User: The target is the CobW C-terminal domain-containing protein from Alphaproteobacteria.

Target sequence: MLLGLAAAAEDDLDSRPSHHDDEDEHDHDDFETFSLDFAAVPEPQALVARLEPVIAAHDILRIKGFVAVEGKTMRLVVQAVGGRVQHYYDRDWQPGEGHTSRLVVIGQQGLDQAAISAAITDRN

Starting minibinder: HRLSLREVLRRLRRWADRQNPYLKRQAKIFLRDIRQYVRANDPSDAAYWLRSIDFAYEFFEEMGARDIGELARLLEQLKEHVRQ

Predicted starting complex, target first:
């Protein structure tokens, strides 16, 4: 899977047709992306409820990924943008995927990764 | 007229460039995700990606993005490519 930021870095460097439109910024996309890995959670609703406040507190642009829930064979899809959070079970975990959670966090450069990680995972 | 996937993505990029700075950033993230999805389209993830496209549309509509009708038409064509 190609990470969006790898492509973003290339776009940023090429200065895409960022000429005049003038007070349009030159394309310095300062996106930062990092992943959180954590164990299956017992109460997915508590995790989901924390996402909007964490997004607001840390200027996060997007959170997305899959959450493993104790006692469930299906993966929980989580997607958040702005004040919108969507979550639903979409399919069973495949044998090679493991029963573990991963969320990708995307924001402008300067994300406090340690604080964000603690807010999402340590306060279930 | 049915647009090629490449032309759909190009027009989505131009649409994104007309948005305010915040929505432009969000649209660029969405576009990069879509490019990755198109390359690695896994049949077991098709529902996830179709719902992800709808989720993005709902966000931009709620936020009052410019030219929302053009976005709707482009995303409909994108979903047609996903279903193939």
């Amino acid at each position: 899977m190609l990470l969006g930021l790898a492509a973003a870095a290339e776009d940023d460097l090429d200065s895409r047709p960022s000429h005049h439109d003038d007070e349009d910024e030159h394309d310095h996309d300062d996106f930062e992306t990092f992943s959180l890995d954590f164990a299956a959670v017992p109460e997915p609703q508590a995790l989901v409820a924390r996402l909007e406040p964490v997004i607001a507190a840390h200027d996060i642009l997007r959170i997305k990924g899959f959450v493993a829930v104790e006692g469930k064979t299906m993966r929980l899809v989580v997607q958040a943008v702005g004040g919108r959070v969507q979550h639903y079970y979409d399919r069973d975990w495949q044998p090679g995927e493991g029963h573990t959670s991963r969320l990708v966090v995307i924001g402008q450069q300067g994300l406090d990764q340690a604080a964000i990680s603690a807010a999402i995972t340590d306060r279930n | 007229h049915r647009l090629s996937l490449r032309e759909v993505l190009r027009r989505l990029r131009r649409w994104a460039d007309r948005q305010n700075p915040y929505l432009k950033r969000q649209a660029k993230i969405f576009l990069r995700d879509i490019r990755q999805y198109v390359r690695a389209n896994d049949p077991s993830d098709a529902a996830y990606w179709l719902r992800s496209i709808d989720f993005a549309y709902e966000f931009f509509e709620e936020m009052g993005a410019r030219d929302i009708g053009e976005l709707a038409r482009l995303l409909e064509q994108l979903k047609e490519h996903v279903r193939q």

Reply: All structures and binding outcomes here are computed predictions, and none has been measured.

User: Does a candidate with Q36T, Y48E, R51Y and F55A weaken or strengthen the association?

Reply: It is predicted to weaken it greatly, leaving no reliable pose. On binder helix 3, Tyr48 originally meets target Phe66 and Val77, Arg51 meets target Tyr88, and Phe55 covers the target's Gln79 to Val81 and Arg84 to Gln86. Binder Gln36 has no stable partner. Removing the rings at 48 and 55 plausibly costs the most. The starting design stays as the template.

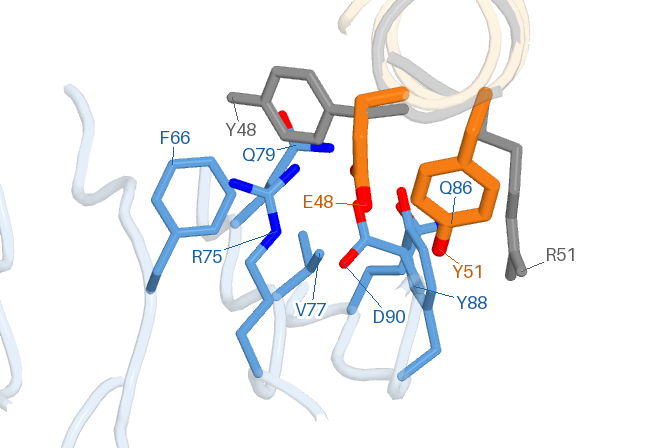
Y48E and R51Y, overlaid on the earlier pose near target Phe66, Val77 and Tyr88, with old side chains gray, new ones orange and target residues blue. Only one of the repeated predictions is pictured each time, with dashes for its possible hydrogen bonds; a bond that most other predictions lack is treated as absent in the text.

User: Summarise the binding consequence of K24L, R32W and F59Q.

Reply: Sharply reduced binding is predicted. On binder helix 2, Leu24 loses lysine's faint contact with target Asp27, and Trp32 grazes target Lys64 instead of Phe31. Binder Gln59 still meets target Val81 and Arg84, but a polar amide probably covers valine less well than a ring. The binder shifts, and its Arg25 and Lys28 leave target Phe31.

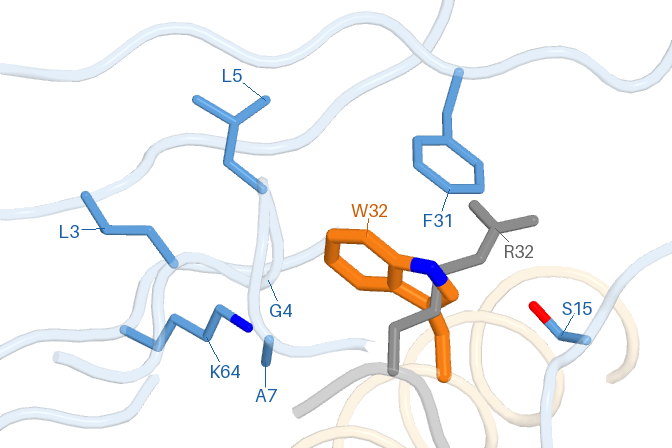
R32W near target Phe31 and Lys64.

User: With K28E, I29A and Y48F, does it bind less or more avidly than the template?

Reply: Less avidly, by prediction. Binder Lys28 forms salt bridges with the target's loop residues Asp27 and Asp29, which glutamate loses and may repel. Binder Ala29 keeps target Phe31 but gives up Leu61 and Ile106, while binder Phe48 keeps target Val77 without Phe66. The swaps' separate costs are unknown.

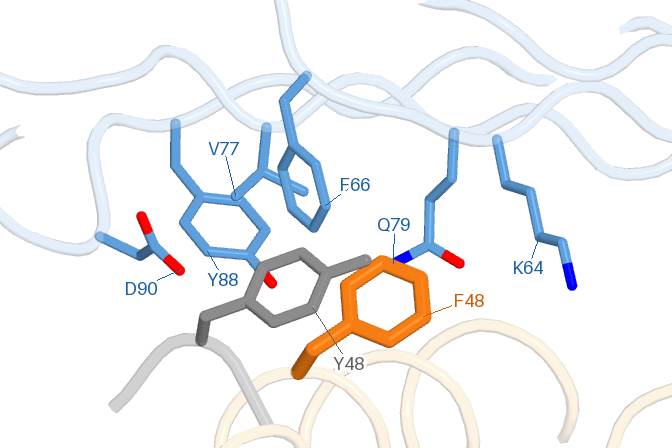
Y48F near target Phe66 and Val77.

User: Quick check on D17L, Q36I and E58D: gain, loss or wash?

Reply: A predicted wash, so the template stands. Binder positions 17, on helix 1, and 36, on helix 2, make no lasting contact before or after. On helix 3, the shorter Asp58 preserves glutamate's salt bridge with target Arg84.

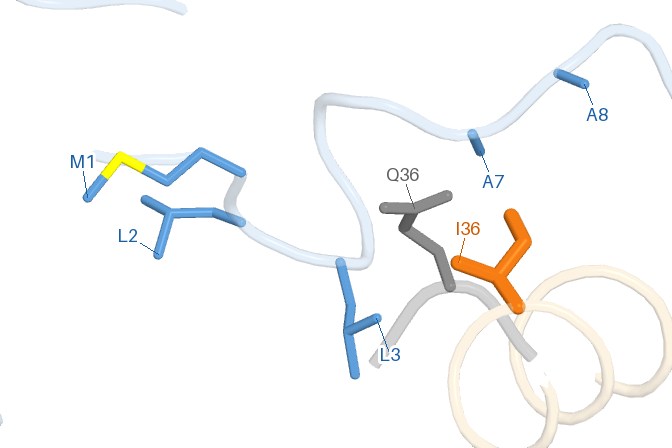
Q36I with target Met1, Leu2, Leu3, Ala7 and Ala8.

User: Is the combination R13D, R32W and Y48F likely to strengthen binding?

Reply: Yes, the model favors it, and it becomes the template. Where binder Arg32 only brushed target Phe31, tryptophan lies against Phe31, Thr33 and Ile106, a largely nonpolar patch suited to a broad ring. Binder Phe48 leaves target Phe66, keeps Val77 and adds Leu3, Lys64 and Gln79. Binder position 13 stays off the interface. Both aromatic swaps appeared in losing candidates, so their value seems to depend on the accompanying changes and the pose.

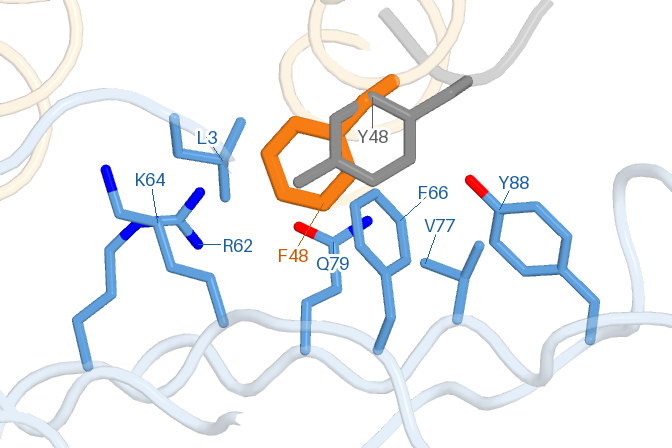
Y48F near target Leu3, Lys64, Val77 and Gln79.

User: Do R25A, F48Y, R51H and S52L weaken or strengthen the association?

Reply: They weaken it in the model. Binder Arg25 rests on target Leu61 and Gln108, whereas alanine meets only Phe31. Binder Leu52 loses serine's hydrogen bond to target Gln79, although Tyr48 makes one. Binder His51 retains target Tyr88. The shifted pose also pulls binder Trp32 off target Phe31 and Ile106, which may contribute.

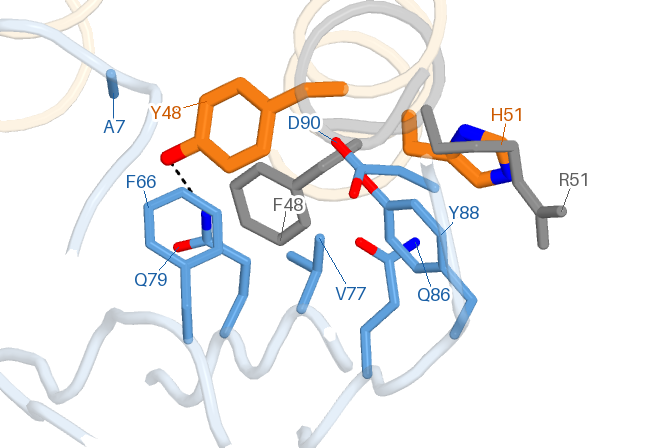
F48Y and R51H near target Phe66, Val77, Gln79 and Tyr88.

User: What is the binding consequence of R25Y, F30D, R39M and F55M?

Reply: Much reduced binding is expected. Binder Met55 keeps only target Gln79 and Gln86 from the broad strand surface that phenylalanine covers. Binder Asp30 replaces ring packing on target Arg62 with a salt bridge, but binder Asp33 loses its own bridge to that arginine. Binder Tyr25 meets target Phe31, Leu61 and Gln108, and position 39 remains uninvolved. The new contacts apparently cannot offset the losses.

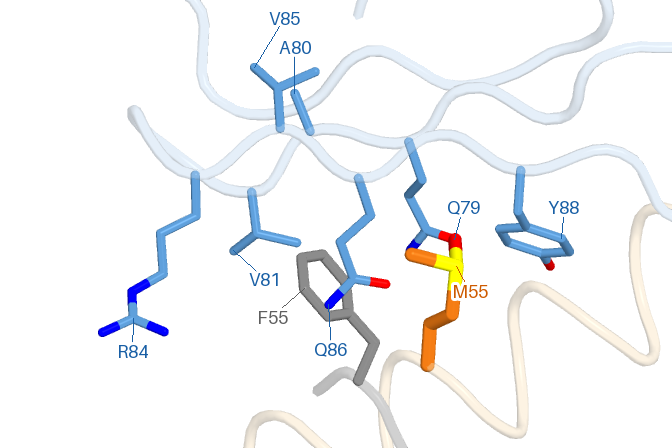
F55M near target Gln79, Val81, Arg84 and Gln86.

User: Would D33W with S52L bind less or more avidly?

Reply: Far less avidly, the prediction says, and no dependable pose emerges. Asp33, on binder helix 2, pairs with the target's positive Arg62 and Lys64, and binder Ser52 hydrogen-bonds to target Gln79. Bulky hydrophobic replacements remove that pairing chemistry and may also crowd the interface.

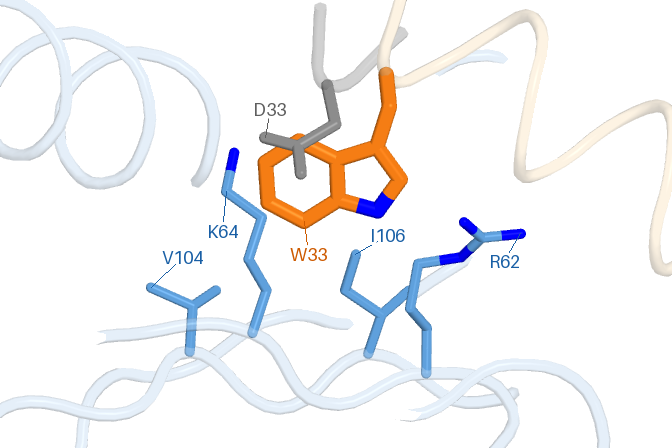
D33W near target Arg62, Lys64 and Ile106.

User: I29L, W32R, F55W and F59L: gain, loss or wash?

Reply: A large predicted loss. Binder Arg32 gives up tryptophan's packing and brings a positive charge close to target Lys64, probably an unfavorable pairing. The other binder swaps each shed target contacts: Leu29 loses Leu61 and Ile106, Trp55 loses Val85, and Leu59 loses Gly82.

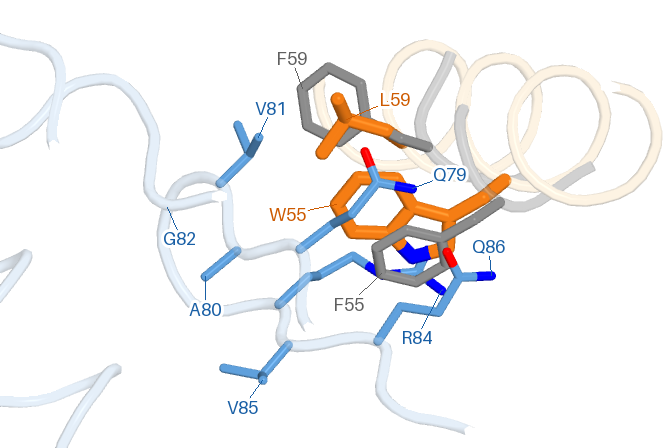
F55W and F59L near target Gln79, Val81, Gly82 and Arg84.

User: Are D33T, D45N, F48I and F59M likely to strengthen binding?

Reply: No, they are predicted to weaken it greatly. Neutral Thr33 on the binder cannot sustain the salt bridges with target Arg62 and Lys64, a likely cost. On binder helix 3, Asn45 loses a hydrogen bond to the target's Leu3 backbone, Ile48 meets only target Phe66 and Val77, and Met59 misses target Gly82.

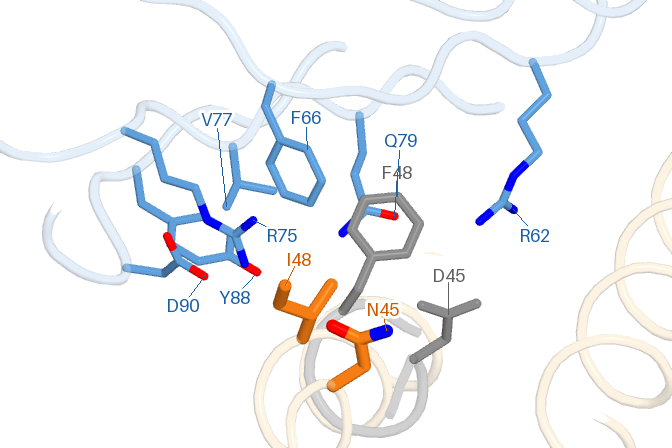
F48I and D45N near target Phe66, Arg75 and Val77.

User: Do F30Y, F48Y and S52V weaken or strengthen the association?

Reply: They weaken it markedly in the model. Binder Tyr30 meets target Arg62 just as phenylalanine does. Binder Val52 lacks serine's hydroxyl and loses its bond to target Gln79, while Tyr48 bonds there but leaves target Leu3 and Lys64. Every candidate so far with a nonpolar residue at 52 fares worse, though none tests that alone.

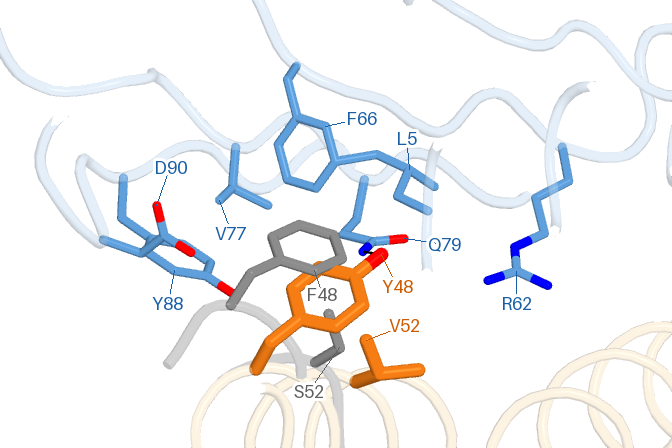
F48Y and S52V near target Arg62, Phe66, Val77 and Gln79.

User: Summarise the binding consequence of D45L and F59Y.

Reply: Enhanced binding is predicted, and both swaps enter the template. Binder Leu45 trades aspartate's contacts with target Leu3 for packing against Phe66, a natural hydrophobic match. Binder Tyr59 keeps phenylalanine's contacts with target Val81, Gly82 and Arg84. As the pose adjusts, binder Ser52 gains a hydrogen bond to target Arg62. Neither swap can be credited individually.

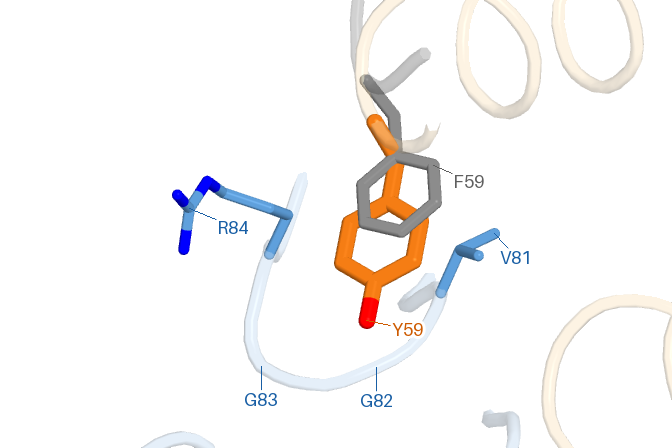
F59Y near target Val81, Gly82 and Arg84.

User: With W32Q, Q36E, F48Y and Y59F, is binding less or more avid?

Reply: Much less avid, according to the prediction. Binder Trp32 contacts target His28, Phe31 and Ile106 in this template, and glutamine holds none of them, which may be the main cost. Binder Tyr48 again bonds to target Gln79 and leaves Lys64, Phe59 loses target Gly82, and position 36 still has no partner.

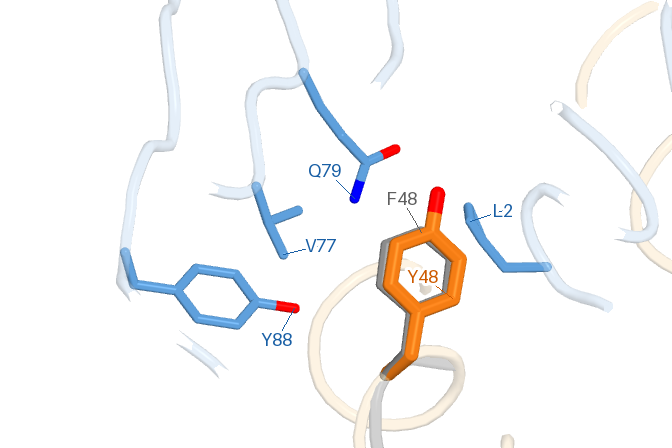
F48Y near target Leu2, Val77, Gln79 and Tyr88, with the old binder overlaid on the new pose.

User: D33E with A40V: gain, loss or wash?

Reply: A predicted loss. Binder Glu33 retains the salt bridges with target Arg62 and Lys64, and binder position 40 has no stable contact either way, so the local contacts don't explain it. The longer acid may displace helix 2, since binder Arg25 leaves target Leu61 and Phe30 leaves target Arg62, but an effect of Val40 remains possible.

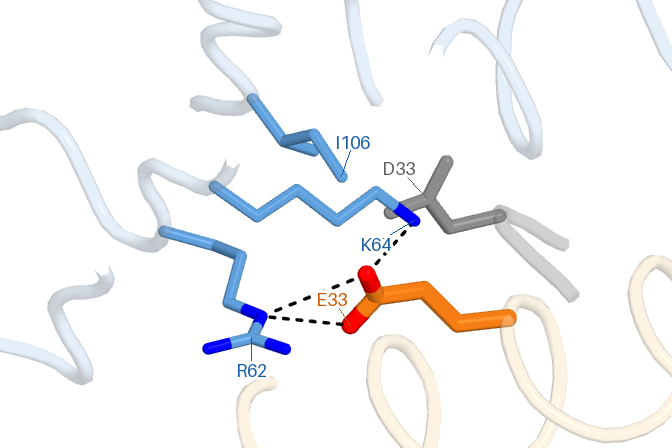
D33E near target Arg62, Lys64 and Ile106.

User: Is a candidate with Q26V, K28R, I29A and F30Y likely to strengthen binding?

Reply: Yes, that is the prediction, and it becomes the template. Along binder helix 2, Arg28 bridges to target Asp27 and Asp29 and leans on Phe31, where lysine had drifted to only faint contacts. Binder Val26 exchanges a hydrogen bond to the target's Gly82 backbone for packing on Val81 and Gly82. Binder Ala29 keeps target Phe31 and Leu61 but loses Ile106, and Tyr30 preserves the ring contacts with target Arg62 and Val81. Restored charge pairing is a plausible contributor, though no swap is isolated.

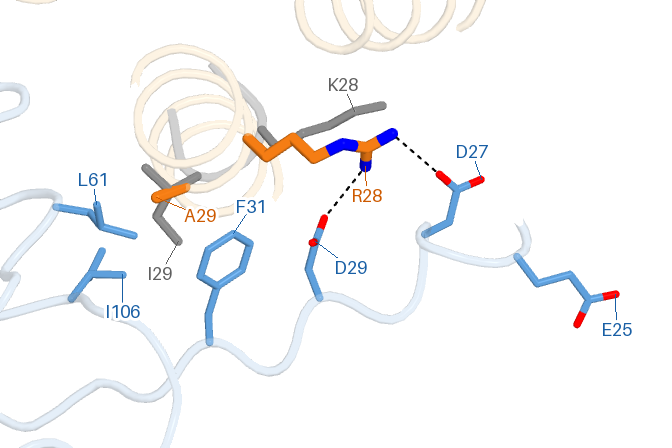
I29A and K28R near target Asp27, Asp29, Phe31 and Leu61.

User: Do Y22I, V26P and R51H weaken or strengthen the association?

Reply: Neither, by prediction, so the template is unchanged. Binder Ile22 loses only tyrosine's glancing contacts, and Pro26 keeps target Gly82 without Val81. Binder His51 holds target Tyr88 and adds a hydrogen bond to Gln86, while binder Phe60 picks up target Val81. Small gains and losses may cancel.

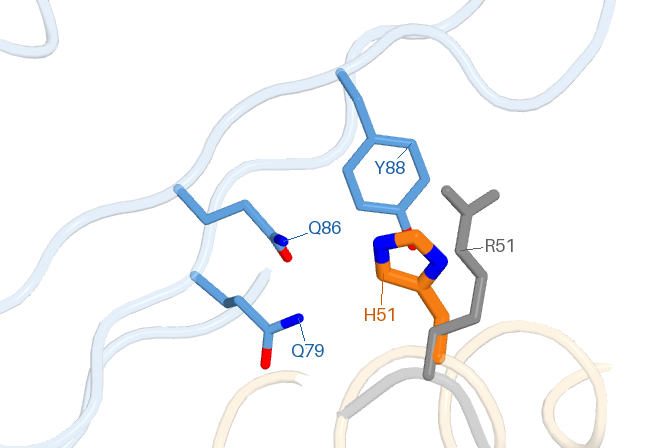
R51H near target Gln79, Gln86 and Tyr88.

User: Which design is best overall, and what does this target want?

Reply: The best carries R13D, Q26V, K28R, I29A, F30Y, R32W, D45L, Y48F and F59Y. It is predicted to bind far better than the start, with a confidently modelled interface.

Final sequence: HRLSLREVLRRLDRWADRQNPYLKRVARAYLWDIRQYVRANDPSLAAFWLRSIDFAYEYFEEMGARDIGELARLLEQLKEHVRQ

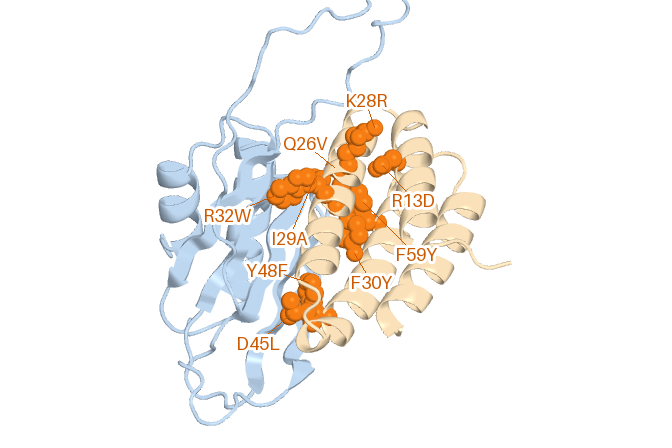
The final complex, with the target pale blue, the binder pale orange and side chains that differ from the start as orange spheres.

The predictions favor two helices laying aromatic side chains across the target's strands, supported by matched charges. On binder helix 2, they favor Trp32 against target Phe31 and Ile106, Asp33 paired with target Arg62 and Lys64, and a positive residue at 28 facing target Asp27 and Asp29. Binder Arg25, compact nonpolar residues at 26 and 29, and a ring at 30 complete that face.

On binder helix 3, they favor Leu45 against target Phe66, Phe48 over target Val77, and a small hydrogen-bonding Ser52 by target Gln79 and Arg62. Binder Phe55 and an aromatic at 59 cover the surface around target Val81 and Arg84, with Glu62 pairing with that arginine.

Changes to avoid, judging from candidates that all combine swaps, are replacing binder Phe55 or Asp33, removing the rings at 32, 48 or 59, restoring Tyr48, making 52 hydrophobic, and putting an acid at 28.